# Mutating a minibinder against a DUF2268 putative protease

The target is a DUF2268 domain-containing putative Zn-dependent protease from Pseudomonadota, possibly a single domain of it: MHEVHHCLRMAGPGYGWTLGEALVSEGLAGQFVAHLLGSAAEPWERAFSLEALQTAPVPMGELEARYYDHSAWFFGTGDKPRWLGYALGYQMVGRWLASVGEPGVEAWLNVSAQEVMAAGLKEGLLSW

The starting design is a 67-residue minibinder: NSSSSSSSSEELARRIERLRRSLREALEEIRAESEGESPDGEEQRAEARSAVASFGMREFQEILASQ

Co-folded model of the target and the binder:
């Protein structure tokens, strides 16, 4: 369904098919627009506060899945809260940006999903 | 009587500002189309915004590469 995003991401670093890579890809896109426009996060990006996400960290093992229910993670059609994937990805990228300082927008184009997820783990958004 | 080195910086700023304006307009149109009444409208808006954001990242990269 998101083939256009996969194709664009395939041209850049950190491409893949896992849930973790999808979350990071969406988070990078959301943070980029917010930073470039100086705009507030979209409702789905701010559906959960950082603190709320930290109360129910997502296990790293789920992020390794190559087959996952995209609609459940992003739209809430299963056991996941609606918008969870967008909000989690947005916050993980935000925590990564805060951790590396301000290298500029270029860092977003080259960061690996693994580096962003490591920041998520350190910030209690993900669990071992 | 200042040097003209700021002219290329101003050109870059103008290209970035045009990109910002184009992205803002596209996002506002998406928001208006899916305003309020349908839960599926918000899902379509989120997907459309993600596509627009990814396109914008590529455009920004091209602007930087052309400096």

The site is largely helical. The binder's second helix runs from the target's aromatic F75, W83, Y86 and W44, past its acidic E26, to a hydrophobic patch around L28, F32 and L109. The first helix lies against the target's V33, L36 and L37.

Structures and outcomes here are computed, with a prediction model's interface score judging each trial in place of an experiment. Every mutation is made in the binder and compared with the reference, the best design so far.

## Trial 1: R49Y + A53L

In the second helix, R49 rests on the target's E42 and W44 and forms a salt bridge with that glutamate, while A53 touches target A29 and V33. What happens with tyrosine and leucine in their places?

The modelled interface deteriorates. Both new residues keep the same neighbors, but the salt bridge disappears and binder R45 leaves target W44. Added bulk may hold the helix off the surface, though neither mutation can be singled out.

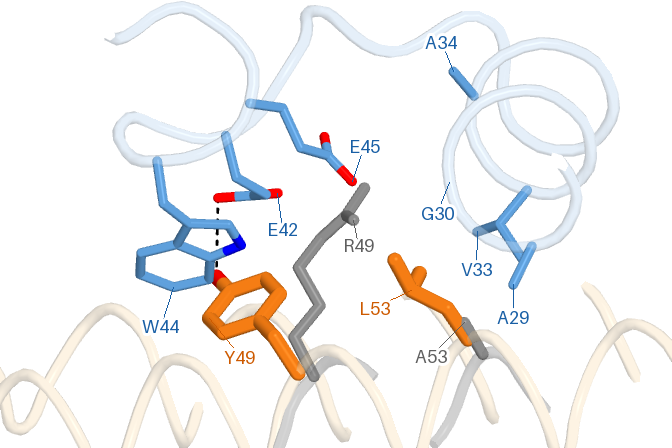
R49Y + A53L near target A29, V33, E42 and W44, with old side chains gray, new ones orange and target residues blue. In every panel, a dashed line is a polar contact in that particular model; some don't hold up in repeat predictions, and the text doesn't count them.

## Trial 2: E37D

E37 sits in the binder's connecting loop, with no lasting target contact. Does shortening it by one carbon matter?

The variant is expected to be a much weaker binder, and the model cannot place it reliably. Contacts offer no explanation, although aspartate might alter the loop's preferred shape.

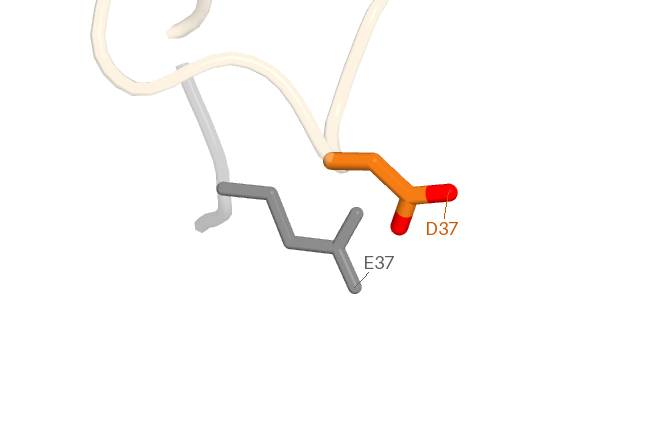
E37D, with no target residue near enough to draw.

## Trial 3: L27K

L27, in the first helix, lies against target V33. How does a positively charged lysine fare here?

It is inferior by the score. K27 forms a salt bridge with target E42, but binder R31 loses its own bridge to that residue, and binder E42 and A46 part from target W83 and Y86, respectively. The new charge pair seemingly fails to repay the packing lost.

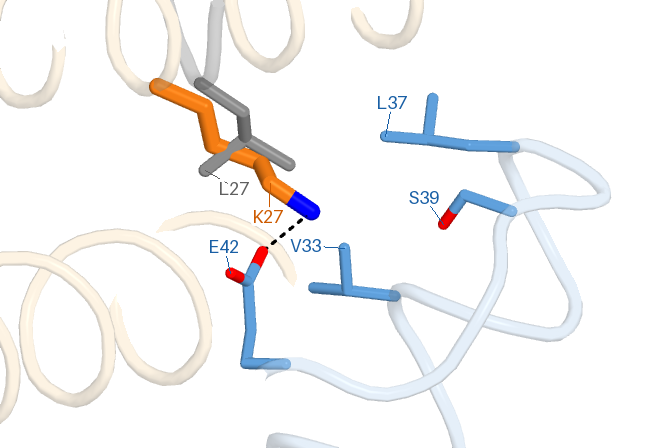
L27K beside target V33, L37, S39 and E42.

## Trial 4: A51G

A51 belongs to the second helix and has no consistent partner on the target. What does removing its methyl group do?

The mutation is expected to reduce affinity, and the binder's placement becomes uncertain. No lost contact accounts for this. Glycine's flexibility may unsettle this particular stretch of helix.

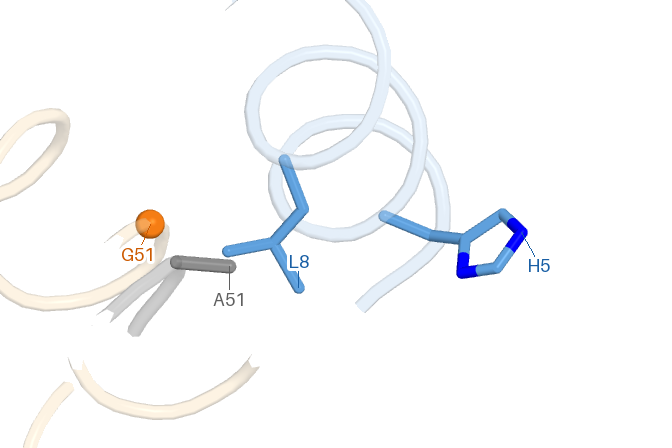
A51G with target H5 and L8.

## Trial 5: R31Q + A46S

R31, in the first helix, pairs with target E42, and A46, in the second, nestles against target W44 and Y86. What follows when they become neutral, polar residues?

The modelled interface deteriorates sharply, leaving no trustworthy pose. Glutamine cannot form a salt bridge, and serine brings a hydroxyl into an aromatic setting, but their separate effects are unknown.

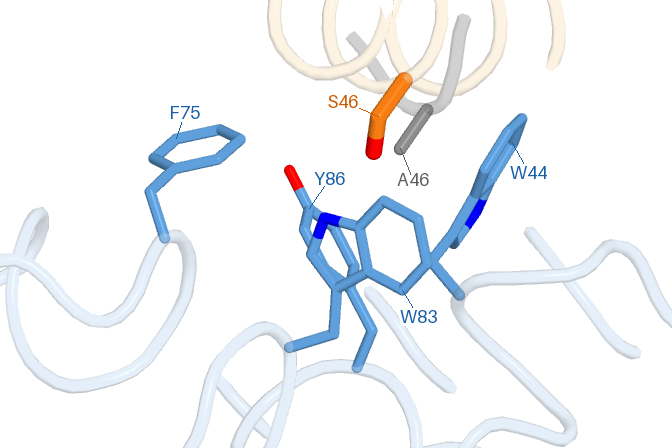
A46S among target W44, F75, W83 and Y86.

## Trial 6: S54H

S54, midway along the second helix, only grazes target A29. What does histidine's larger, polar ring do here?

The variant is expected to be a stronger binder. H54 lies against target S25, E26 and A29 and hydrogen-bonds to E26, so it probably fills unused space while satisfying a polar group. The gain comes even though binder R31 loses its salt bridge. S54H enters the reference.

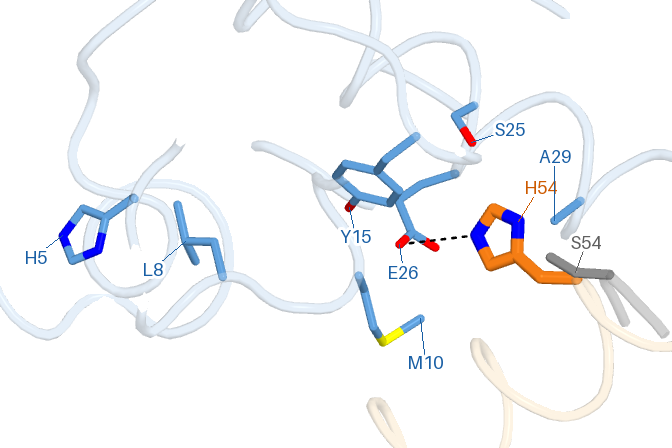
S54H with target residues including S25, E26 and A29.

## Trial 7: L23W + E43W

L23, in the first helix, brushes target L36 and L37. E43, in the second, lies on target F75 and W83 and forms a salt bridge with R82. How do two tryptophans fare?

They are far inferior by the score, and no dependable complex emerges. Either ring could be too large, and the lost charge may also matter.

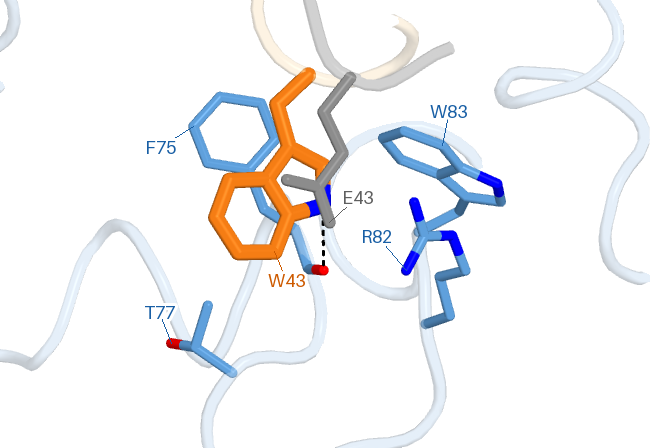
E43W near target F75, T77, R82 and W83.

## Trial 8: S50A + Q61R

In the second helix, S50 hydrogen-bonds to target E26, while Q61 touches target L109 and bonds to its backbone. What do alanine and arginine make of these roles?

The pair is expected to reduce affinity. R61 preserves the glutamine's contacts, whereas A50 hardly reaches E26, and binder M57 loses touch with target L109. The missing serine hydrogen bond is a plausible cause, though it is not tested alone.

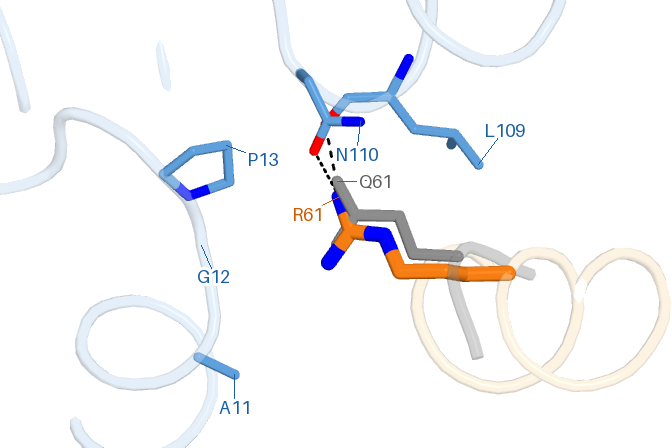
Q61R near target L109 and N110.

## Trial 9: S50W + M57F

S50 supplies that hydrogen bond to target E26, and M57, two turns further along, lies among target L28, A29, F32 and L109. What if both become aromatic?

A much weaker binder is predicted, with no reliable placement. Tryptophan removes the hydroxyl and may crowd the surface around E26, but this trial cannot separate the two mutations.

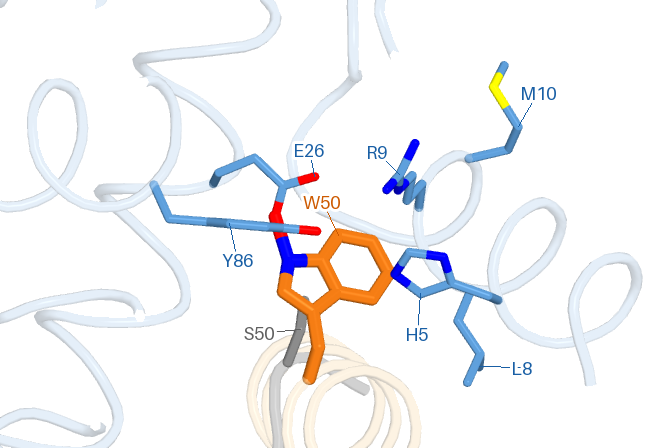
S50W with target residues including M10, E26 and Y86.

## Trial 10: G56V

G56, in the second helix, makes only glancing contact with target F32. What does giving it a valine side chain do?

The modelled interface deteriorates severely, and the pose becomes doubtful. One possibility is that the helix passes too close to the target here to accommodate a branched side chain.

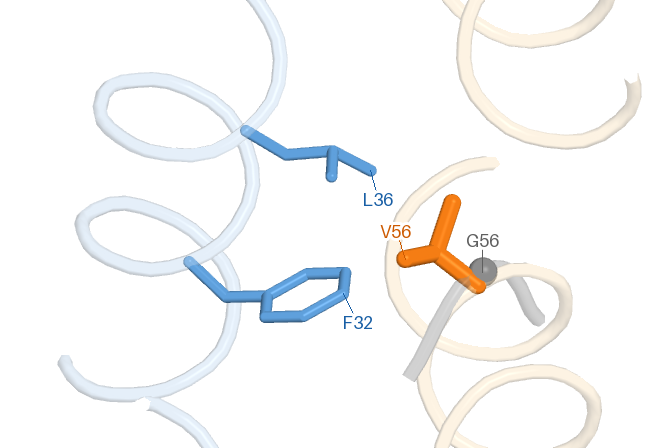
G56V, laid onto the earlier design's pose, beside target F32 and L36.

## Trial 11: A48G + M57F

A48, in the second helix, has no regular target contact, while M57 occupies the patch of target L28, A29, F32 and L109. How do glycine and phenylalanine fare together?

The pair is superior by the score and joins the reference. G48 stays clear of the target. F57 meets target L28, F32 and W108, and binder F60 now reaches W108 too. Aromatic packing is a likely reason, although a contribution from A48G cannot be excluded. The result also casts suspicion on S50W in trial 9.

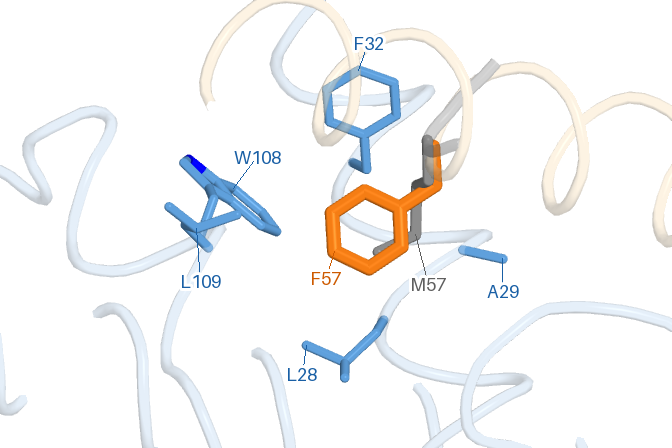
M57F among target L28, A29, F32, W108 and L109.

## Trial 12: R49V

R49 still lies against target E42 and W44, with a salt bridge to the glutamate. What comes of substituting a short, nonpolar valine?

This is expected to enhance affinity, and R49V is carried forward. V49 touches both target residues without the bridge. A compact side chain may simply fit better, which suggests that trial 1 suffered more from bulk than from lost charge.

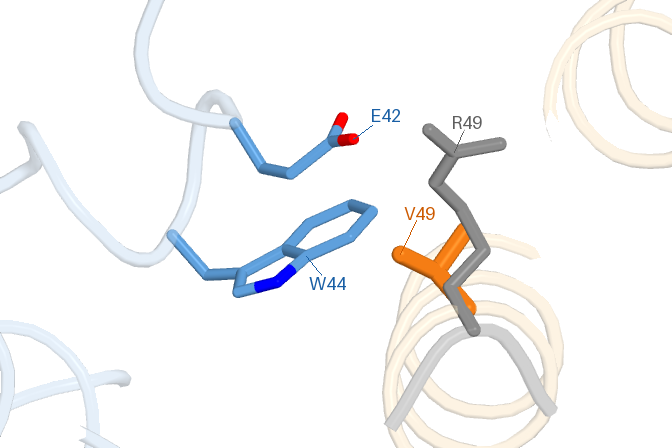
R49V against target E42 and W44.

## Trial 13: L64V

L64, near the end of the second helix, rests on target V105 and L109. Does the smaller valine make a difference?

The score is essentially unchanged, so the reference stands. V64 keeps both partners. Binder F60 shifts from target W108 to V105 and L109, while binder Q61 loses its hydrogen bond to W108's backbone. The gains and losses appear to balance.

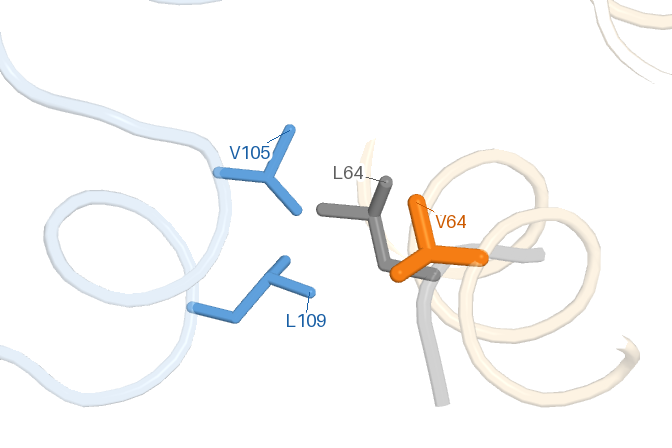
L64V beside target V105 and L109.

## Trial 14: L23V + L27K

In the reference's first helix, L23 skims target F32 and L36, and L27 skims V33 and L37. What happens with valine and lysine together?

Predicted affinity stays about level, and neither mutation is kept. V23 settles against target V33 and L36, while K27 touches L37 and forms a salt bridge with E42. Lysine may be tolerated now because V23 covers V33, or because the reference has changed since trial 3.

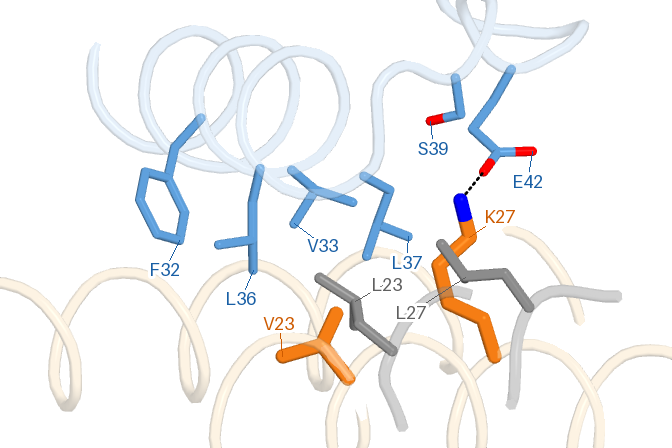
L23V + L27K near target F32, V33, L36, L37 and E42.

## Trial 15: E47M + L64V

In the second helix, E47 leans on target F75, and L64 on target V105 and L109. What do methionine and valine bring?

The modelled interface holds steady, and the reference is retained. Both new residues keep their predecessors' partners. Since L64V alone makes little difference, E47M appears neutral too, perhaps because either side chain can lay its carbons against F75.

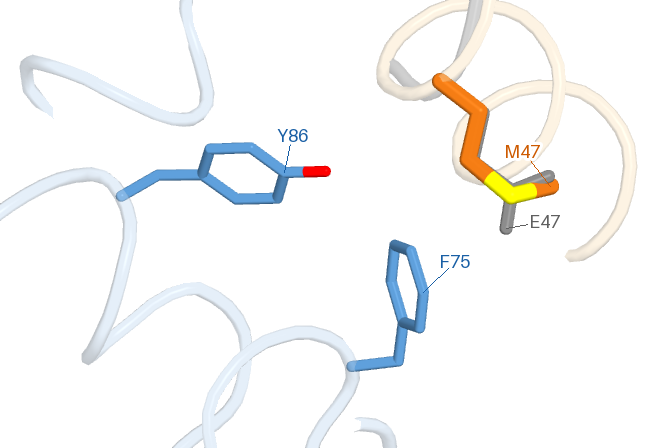
E47M beside target F75 and Y86.

## Trial 16: A46G + F57L

A46 sits among target W44, W83 and Y86, and F57 among target L28, F32 and W108. What results from trimming both second-helix residues?

The variant is far inferior by the score. G46 scarcely meets W44 and Y86 and loses W83, while L57 keeps L28 and F32 but misses W108. Thinner packing in both aromatic patches probably explains the drop, in unknown proportions.

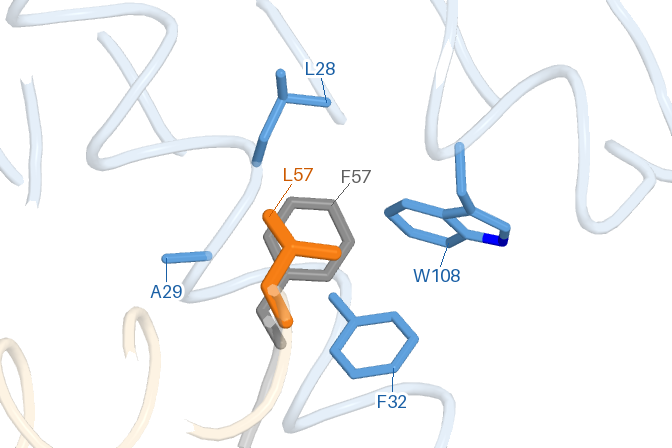
F57L near target L28, A29, F32 and W108.

## What the target asks of a binder

The best design, from trial 12, carries A48G + R49V + S54H + M57F: NSSSSSSSSEELARRIERLRRSLREALEEIRAESEGESPDGEEQRAEGVSAVAHFGFREFQEILASQ

It is far superior to the start by the score, and its interface is predicted with confidence.

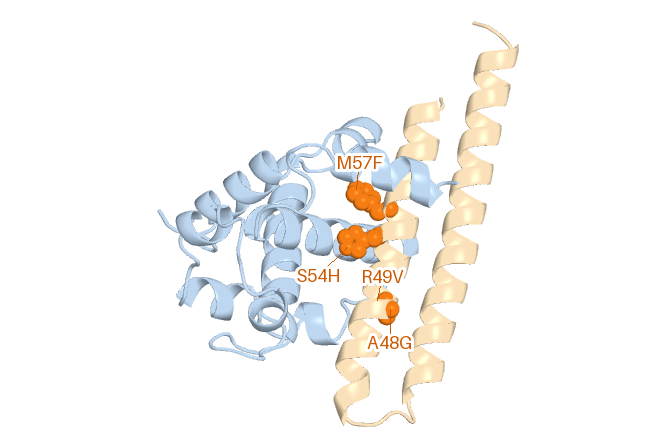
The final complex, target pale blue and binder pale orange, with side chains that differ from the start as orange spheres.

The predictions favor a second helix that carries most of the interface. Near target W44, they favor compact nonpolar side chains, alanine at binder position 46 and valine at 49. In the middle, S50 and H54 offer hydrogen bonds to target E26. Further along, the binder's F57 and F60 meet target F32 and W108. The cases for A46, S50 and F57 rest on paired mutations, so they are less certain.

The first helix adds contacts to target L36 and L37, including a backbone hydrogen bond from binder R20. Binder position 47 tolerates glutamate or methionine, and 64 accepts leucine or valine.

The predictions disfavor valine at binder position 56 and the tested pairs that add bulk at 23 and 43, 49 and 53, or 50 and 57. Salt bridges to target E42 are no dependable route to higher predicted affinity. Even residues with no steady contact need care, since the model prefers to keep the binder's E37 and A51.